Q: The target is an HxlR family transcriptional regulator from Cyanobacteriota, possibly just one domain of it: MQLSQSRNLPKKIPASQPTVAHIVEHTLGCKWMLEVLRLIRQGINRPGAMTRATEGLTTKVLNERLVDLVNFGIVEKVAYPEIPPRVEYKLTAFGSRFVEILDMIDDLEEYCQSRL

The starting binder is a nanobody: QVQLVESGGGLVQAGGSLKVSCAASGRGFSKRNLAWFRQAPGKEREFVSGIYTNGITKYADSVKGRFTISRDNTKNTVSLQMDSLKPEDTAVYYCAASGRELYPTTDEDSFPYWGQGTQVTVSS

Predicted starting complex, target first:
Amino acid sequence: MQLSQSRNLPKKIPASQPTVAHIVEHTLGCKWMLEVLRLIRQGINRPGAMTRATEGLTTKVLNERLVDLVNFGIVEKVAYPEIPPRVEYKLTAFGSRFVEILDMIDDLEEYCQSRL
Amino acid sequence: QVQLVESGGGLVQAGGSLKVSCAASGRGFSKRNLAWFRQAPGKEREFVSGIYTNGITKYADSVKGRFTISRDNTKNTVSLQMDSLKPEDTAVYYCAASGRELYPTTDEDSFPYWGQGTQVTVSS
């Protein structure tokens, strides 16, 4: 009896959160999204540092990507109590699991290349 | 995708030594940060020690100088040698692994993989 979640959930409540599959689709479909995630994973986690590290990435596009990543729950915005506040972005627990999916894509790409 | 299994916990008298070990299965061990966390009864889980892909090690202030973390990338193991043990070191010790190619961090949220824990008890 544990195989169906729909027995315990109202059928008509609209989903207010995207599915993981939807998040993956959006992440892979947006230019610069994977690069922004890579920078954060490398510890380059302040917006100014991200634009300086990435030719062609504008502040406007970066901010749009960061908003999406925060709304998806992949990263969180951390403001330090400085004047003016220093802002950094860090992977959440969900985000740490999410990026493992992206690494599996790299694994599959390596498999494809080894067959050639 | 990574499974972690701790071993080596037990009962030891204060002043004694104990070594806990963690065996990992799965891809990419050499590219992951490894860490030990612990949770004493009634307390929040806390960082104990980490060993990172760039060779850096970190220790909580409470264990610095007494504990030594090491890793063996050929055997996919990480170990924590605990010397000069105190009753305050009594806790469940957890092995944790980060995602691949992550910066050094002590933040628990950056470790998606955890072992089941091994009990370490230090008697007076």

Where does it sit?

A: Mainly on the target's helix running from A93 to E110, which carries acidic E100, D103 and D107. The site also takes in R41 to G43 and strand residues E76 and K90. Numbering is sequential along each chain, rather than by an antibody scheme. Nothing here is measured in a lab; structures and outcomes alike are computed.

Q: Does the binder replacement L102Y improve recognition of the target?

A: No, predicted recognition worsens. L102, in CDR3, rests against the target's R41. The mutant has no reliable pose, so it is only an inference that tyrosine is too bulky there.

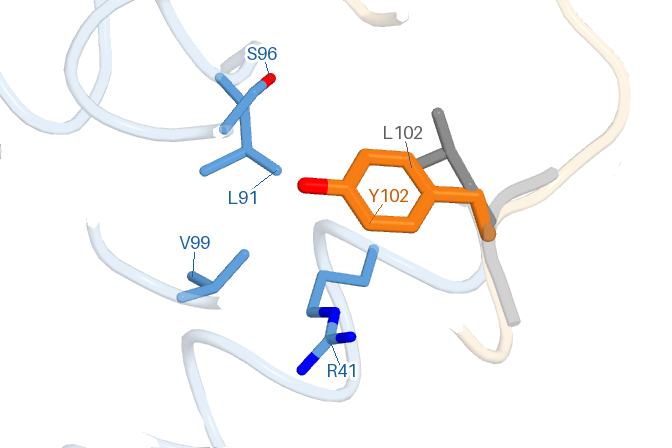
L102Y near target R41, L91, S96 and V99, with the old side chain gray, the new one orange and target residues blue. Each close-up shows one of several predicted models, with close polar atoms joined by dashes; the description keeps to bonds found in a majority of the models.

Q: How does R100W with S110M rank against the running best?

A: Below it in predicted binding. In CDR3, R100 forms salt bridges with target D103 and D107, while S110 only grazes target S96. Tryptophan cannot make those bridges, but with paired replacements and an uncertain pose, the cause stays open.

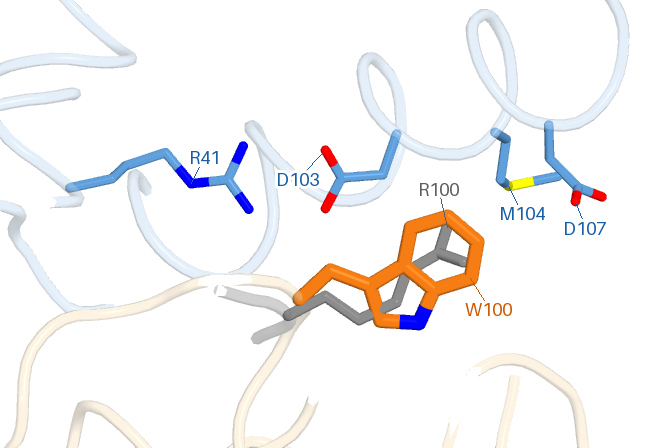
R100W near target R41, D103, M104 and D107.

Q: Which way does L102V with D109F shift affinity?

A: Downward, by prediction. Valine shortens the side chain meeting target R41, and phenylalanine puts a large ring where CDR3's D109 lies against target A93. No dependable pose emerges, and either could be responsible.

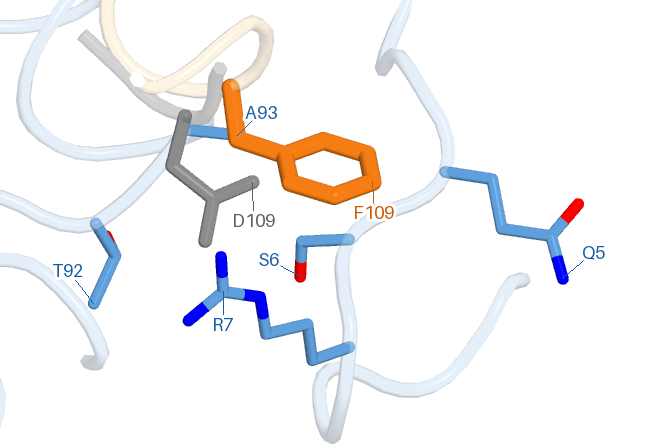
D109F near target Q5, S6, R7, T92 and A93.

Q: Verdict on G99A with R100Y?

A: Predicted beneficial, and this mutant becomes the running best. Y100 gives up arginine's salt bridges but lies against target D103 and D107, hydrogen bonding to D107 and, through backbone, to R41 and D103. Where G99 brushed only target E100, A99 also brushes R41, S96, V99 and D103. The binder's R27 gains contacts with target E100 and M104. A closer fit may outweigh the lost charge, though this mutant cannot divide the credit.

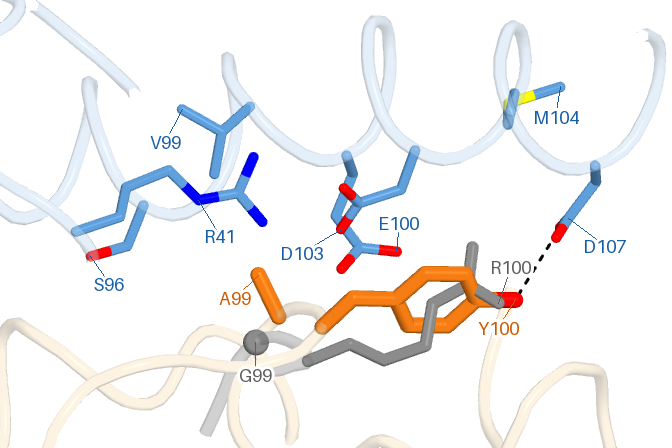
G99A and R100Y among target R41, S96, V99, E100, D103, M104 and D107.

Q: Is the interaction likely to be reinforced by Y100G with L102Y?

A: No, it is predicted to be severely undermined. Glycine removes the ring lying on target D103 and D107, and tyrosine at 102 was already unfavorable alone. The mutant cannot be placed with any certainty.

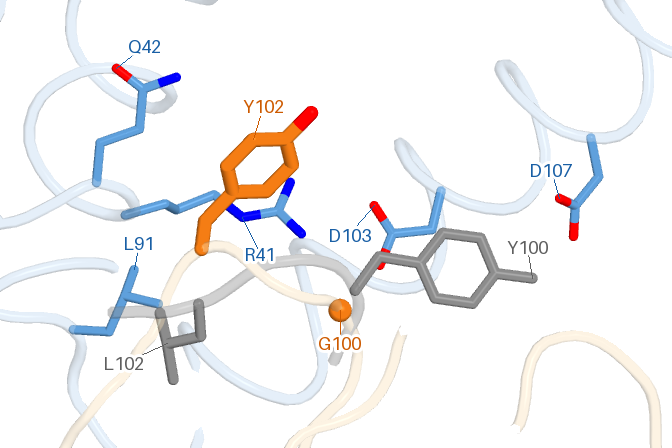
Y100G and L102Y, laid onto the earlier pose, near target R41, Q42, L91, D103 and D107.

Q: How would you rate Y100G alone?

A: Very harmful to predicted binding, again without a reliable pose. This replacement suffices for a large loss. Glycine presumably both empties the space against the target helix and loosens a backbone that hydrogen bonds to target R41 and D103.

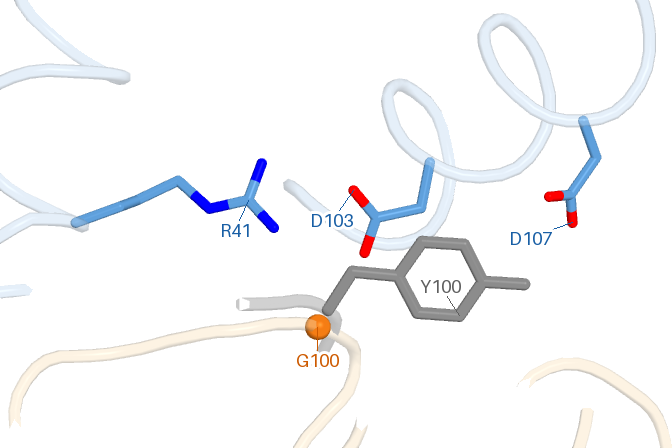
Y100G, laid onto the earlier pose, near target R41, D103 and D107.

Q: Does the reversal A99G improve recognition?

A: No, predicted recognition worsens sharply. Glycine still skims target R41, E100 and D103 but no longer reaches S96 or V99. Such light contacts hardly explain so large a drop; alanine may also restrain CDR3. Either way, Y100 appears to need A99 beside it.

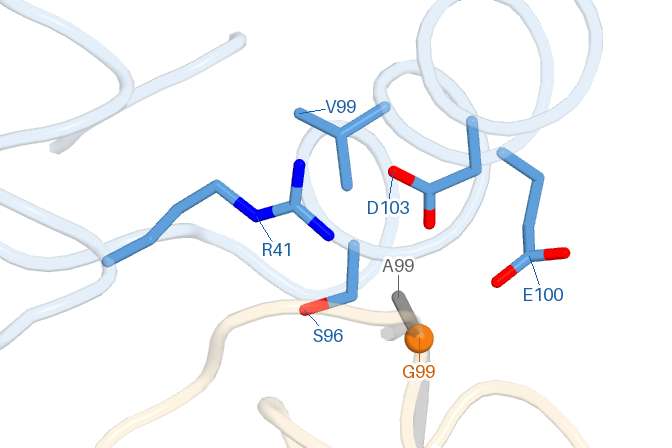
A99G among target R41, S96, V99, E100 and D103.

Q: Where does R27H with Y113R rank?

A: Far above the running best in predicted binding, so both are kept. In CDR1, R27 formed salt bridges with target E100 and D107 and touched M104; histidine merely grazes D107. In CDR3, R113 turns tyrosine's hydrogen bond with target E100 into a salt bridge, despite the target's positive R97 nearby. The binder's P112 now also meets E100. That acid may be better served from CDR3, but neither replacement is tested alone.

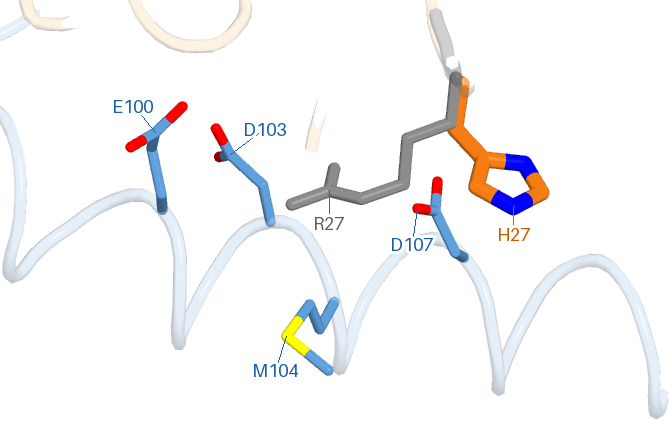
R27H near target E100, D103, M104 and D107.

Q: Which way does R32W with Y100W move affinity?

A: Steeply downward, by prediction. Tryptophan cannot keep the salt bridge from CDR1's R32 to target E100, and at 100 it substitutes a larger ring lacking the hydroxyl. Without a trustworthy pose, the two effects cannot be separated.

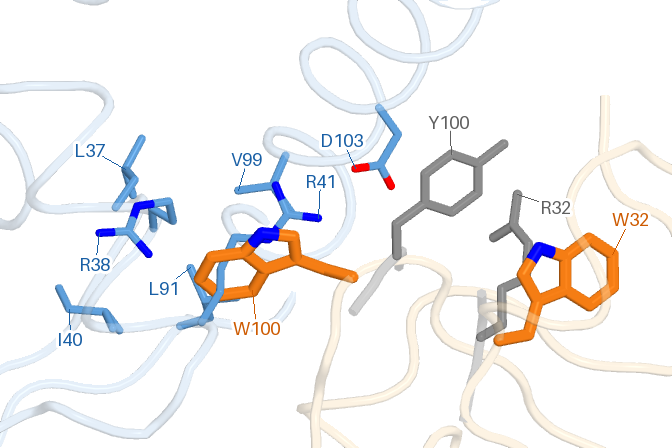
R32W and Y100W, laid onto the earlier pose, near target L37, R38, I40, R41, L91, V99 and D103.

Q: Verdict on D107Q in the binder?

A: Predicted detrimental. The binder's D107, in CDR3, forms a salt bridge with target K90, whereas neutral glutamine scarcely reaches that lysine. The negative charge seems to matter.

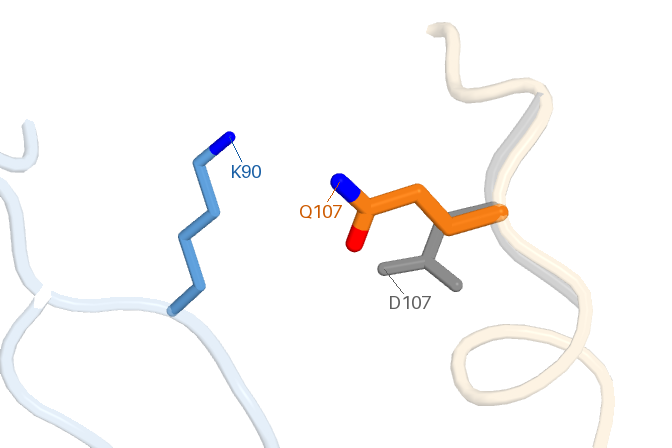
Binder D107Q beside target K90.

Q: Is Y100F with P112G likely to reinforce the interaction?

A: No, it is predicted to be greatly weakened. F100 keeps the packing and backbone bonds but loses the hydrogen bond to target D107. P112 sits snugly on target S96, R97 and E100, whereas glycine just brushes the first two and probably makes the loop more flexible. Both may contribute.

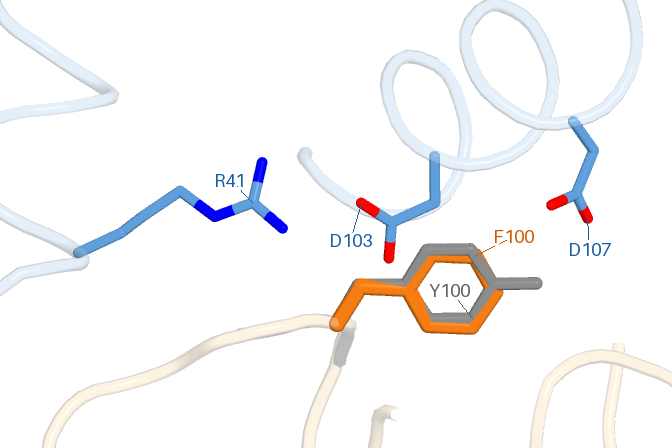
Y100F near target R41, D103 and D107.

Q: How would you rate L102I?

A: Beneficial to predicted binding, and it joins the running best. Isoleucine rests on target R41 as leucine did, so that contact alone doesn't explain the gain. Elsewhere, binder D109 gains a salt bridge with target K90, although it also nears acidic E76, and binder E101 nears target D106. Branching closer to the backbone may subtly reseat the loop.

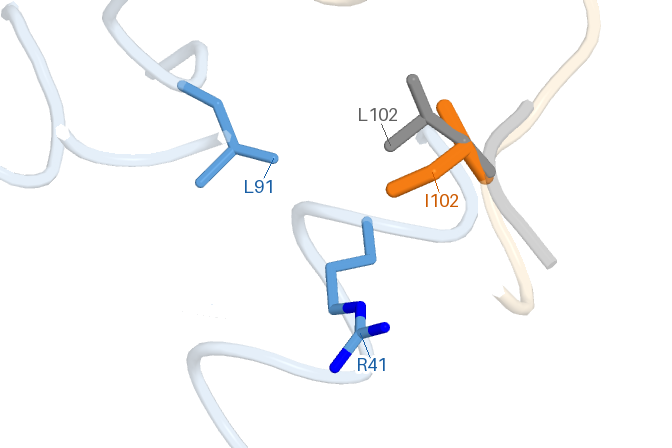
L102I beside target R41 and L91.

Q: Does Y100D with D109Y improve recognition?

A: No, predicted recognition is much worse. D100 keeps the backbone bonds but sets a negative charge beside target D103 and D107. Y109 retains the contacts with target A93 and S96, but the salt bridges to K90 from binder positions 109 and 107 both disappear. Repulsion and lost attraction plausibly add up.

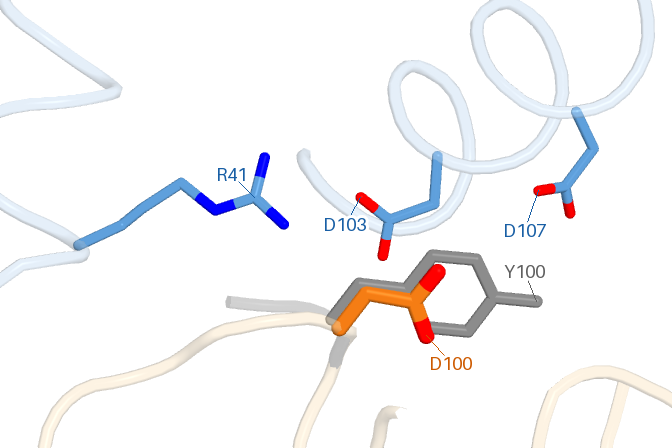
Y100D near target R41, D103 and D107, with the old binder laid onto the new pose.

Q: How does Y100F alone rank?

A: Below the running best in predicted binding. The ring still lies on target D103 and D107, but the hydrogen bond to D107 is gone. This points to a useful role for tyrosine's hydroxyl.

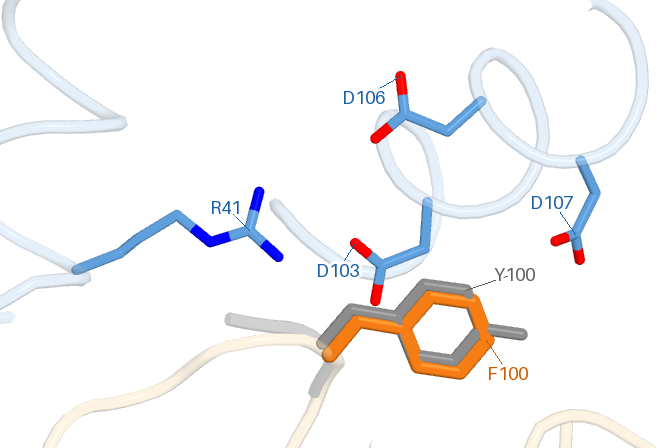
Y100F near target R41, D103, D106 and D107.

Q: Which way does the binder's D107G shift affinity?

A: Downward, by prediction. Glycine makes no lasting target contact, and target K90 loses its salt bridges with both this position and binder D109. As with glutamine, removing the acid appears costly.

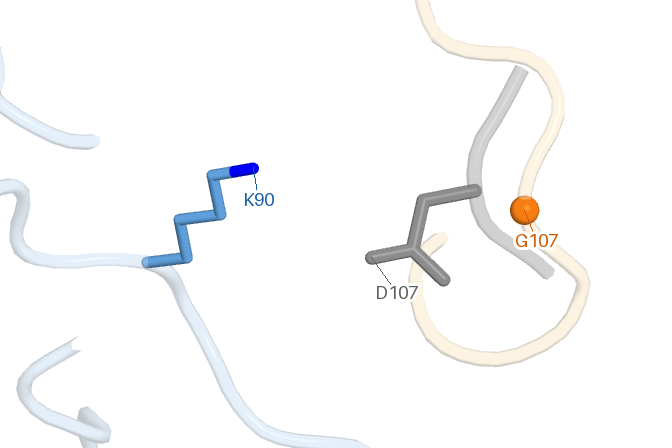
Binder D107G beside target K90.

Q: Verdict on P112N with R113N?

A: Predicted strongly detrimental. Both asparagines hydrogen bond to target E100, and N112 also bonds to the backbone of target S96. However, proline's packing on target R97 and arginine's salt bridge with E100 vanish, as does the bridge from binder D107 to target K90. Neutral hydrogen bonds seem a poor exchange for rigidity and charge.

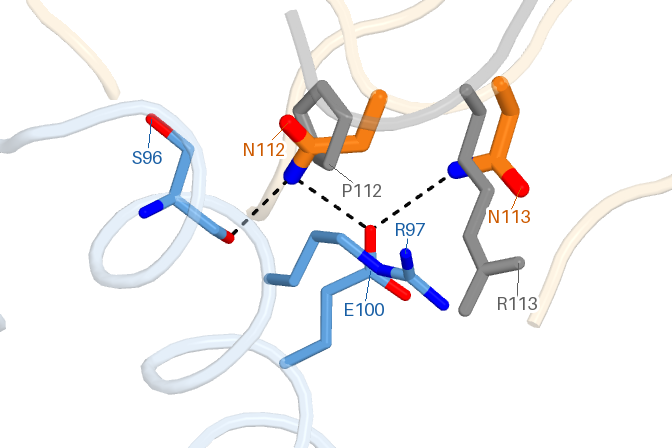
P112N and R113N near target S96, R97 and E100.

Q: Is Y100F with Y103E likely to reinforce the interaction?

A: No, it is predicted to be badly undermined. F100 again lacks the hydrogen bond to target D107. In CDR3, E103 keeps tyrosine's backbone bond to target R41 and its packing on Q42 and G43, while binder D109 loses its bridge to target K90. The drop exceeds that of Y100F alone, suggesting glutamate is a poor substitute for the ring, though its own contacts don't show why.

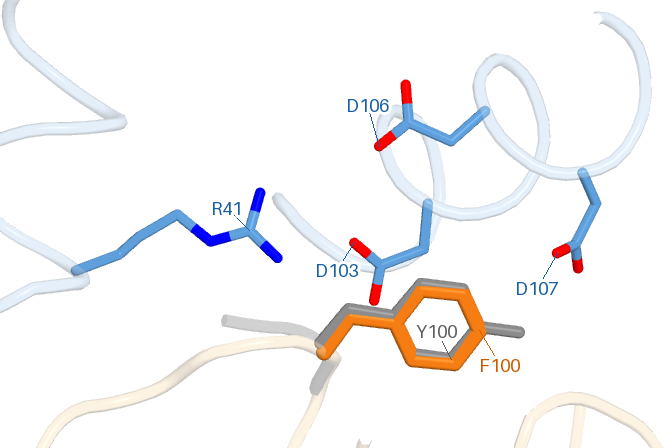
Y100F beside target R41, D103, D106 and D107.

Q: How would you rate Y100S?

A: Harmful to predicted binding. Serine keeps the backbone bonds and hydrogen bonds to target D103, but loses the ring's packing and cannot reach target D107. Binder D109's bridge to target K90 also goes. A hydroxyl alone is apparently not enough.

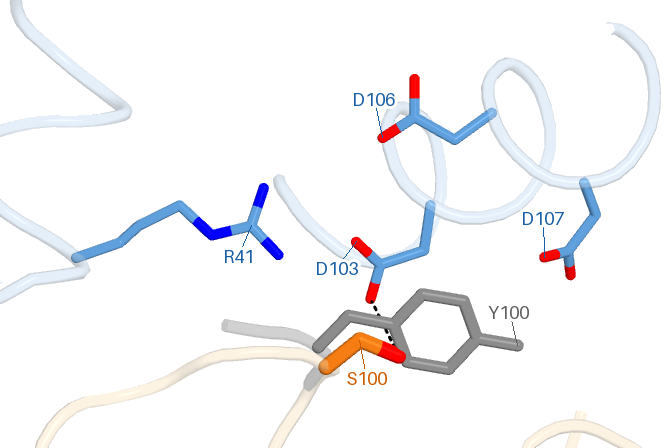
Y100S near target R41, D103, D106 and D107.

Q: Which design is best overall?

A: The one carrying R27H, G99A, R100Y, L102I and Y113R, which has a confidently modelled interface and far better predicted binding than the start: QVQLVESGGGLVQAGGSLKVSCAASGHGFSKRNLAWFRQAPGKEREFVSGIYTNGITKYADSVKGRFTISRDNTKNTVSLQMDSLKPEDTAVYYCAASAYEIYPTTDEDSFPRWGQGTQVTVSS

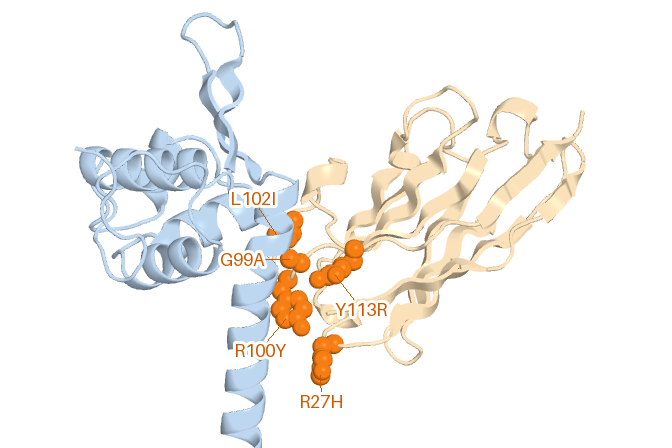
The final complex, with the target pale blue, the binder pale orange and side chains differing from the start as orange spheres.

Q: What does this target want from a binder?

A: The predictions favor an interface carried mostly by CDR3. At binder position 100 they favor tyrosine, offering both ring and hydroxyl to the target's D103 and D107 patch, with alanine at 99. Against target R41 to G43, they favor isoleucine at 102 and keeping tyrosine at 103.

Elsewhere, the favored design pairs opposite charges: binder D107 and D109 with target K90, binder R32 and R113 with target E100, and binder K31, never varied, with target E110. P112 packs against the target helix. The evidence for 32, 103, 109, 112 and 113, and for histidine at 27, comes only from paired replacements.

The predictions disfavor glycine at 99 or 100, phenylalanine or serine at 100, tyrosine at 102, and removing the binder's acid at 107. Less certainly, they argue against tryptophan or an acid at 100, and against trading P112 and R113 for small or neutral polar residues.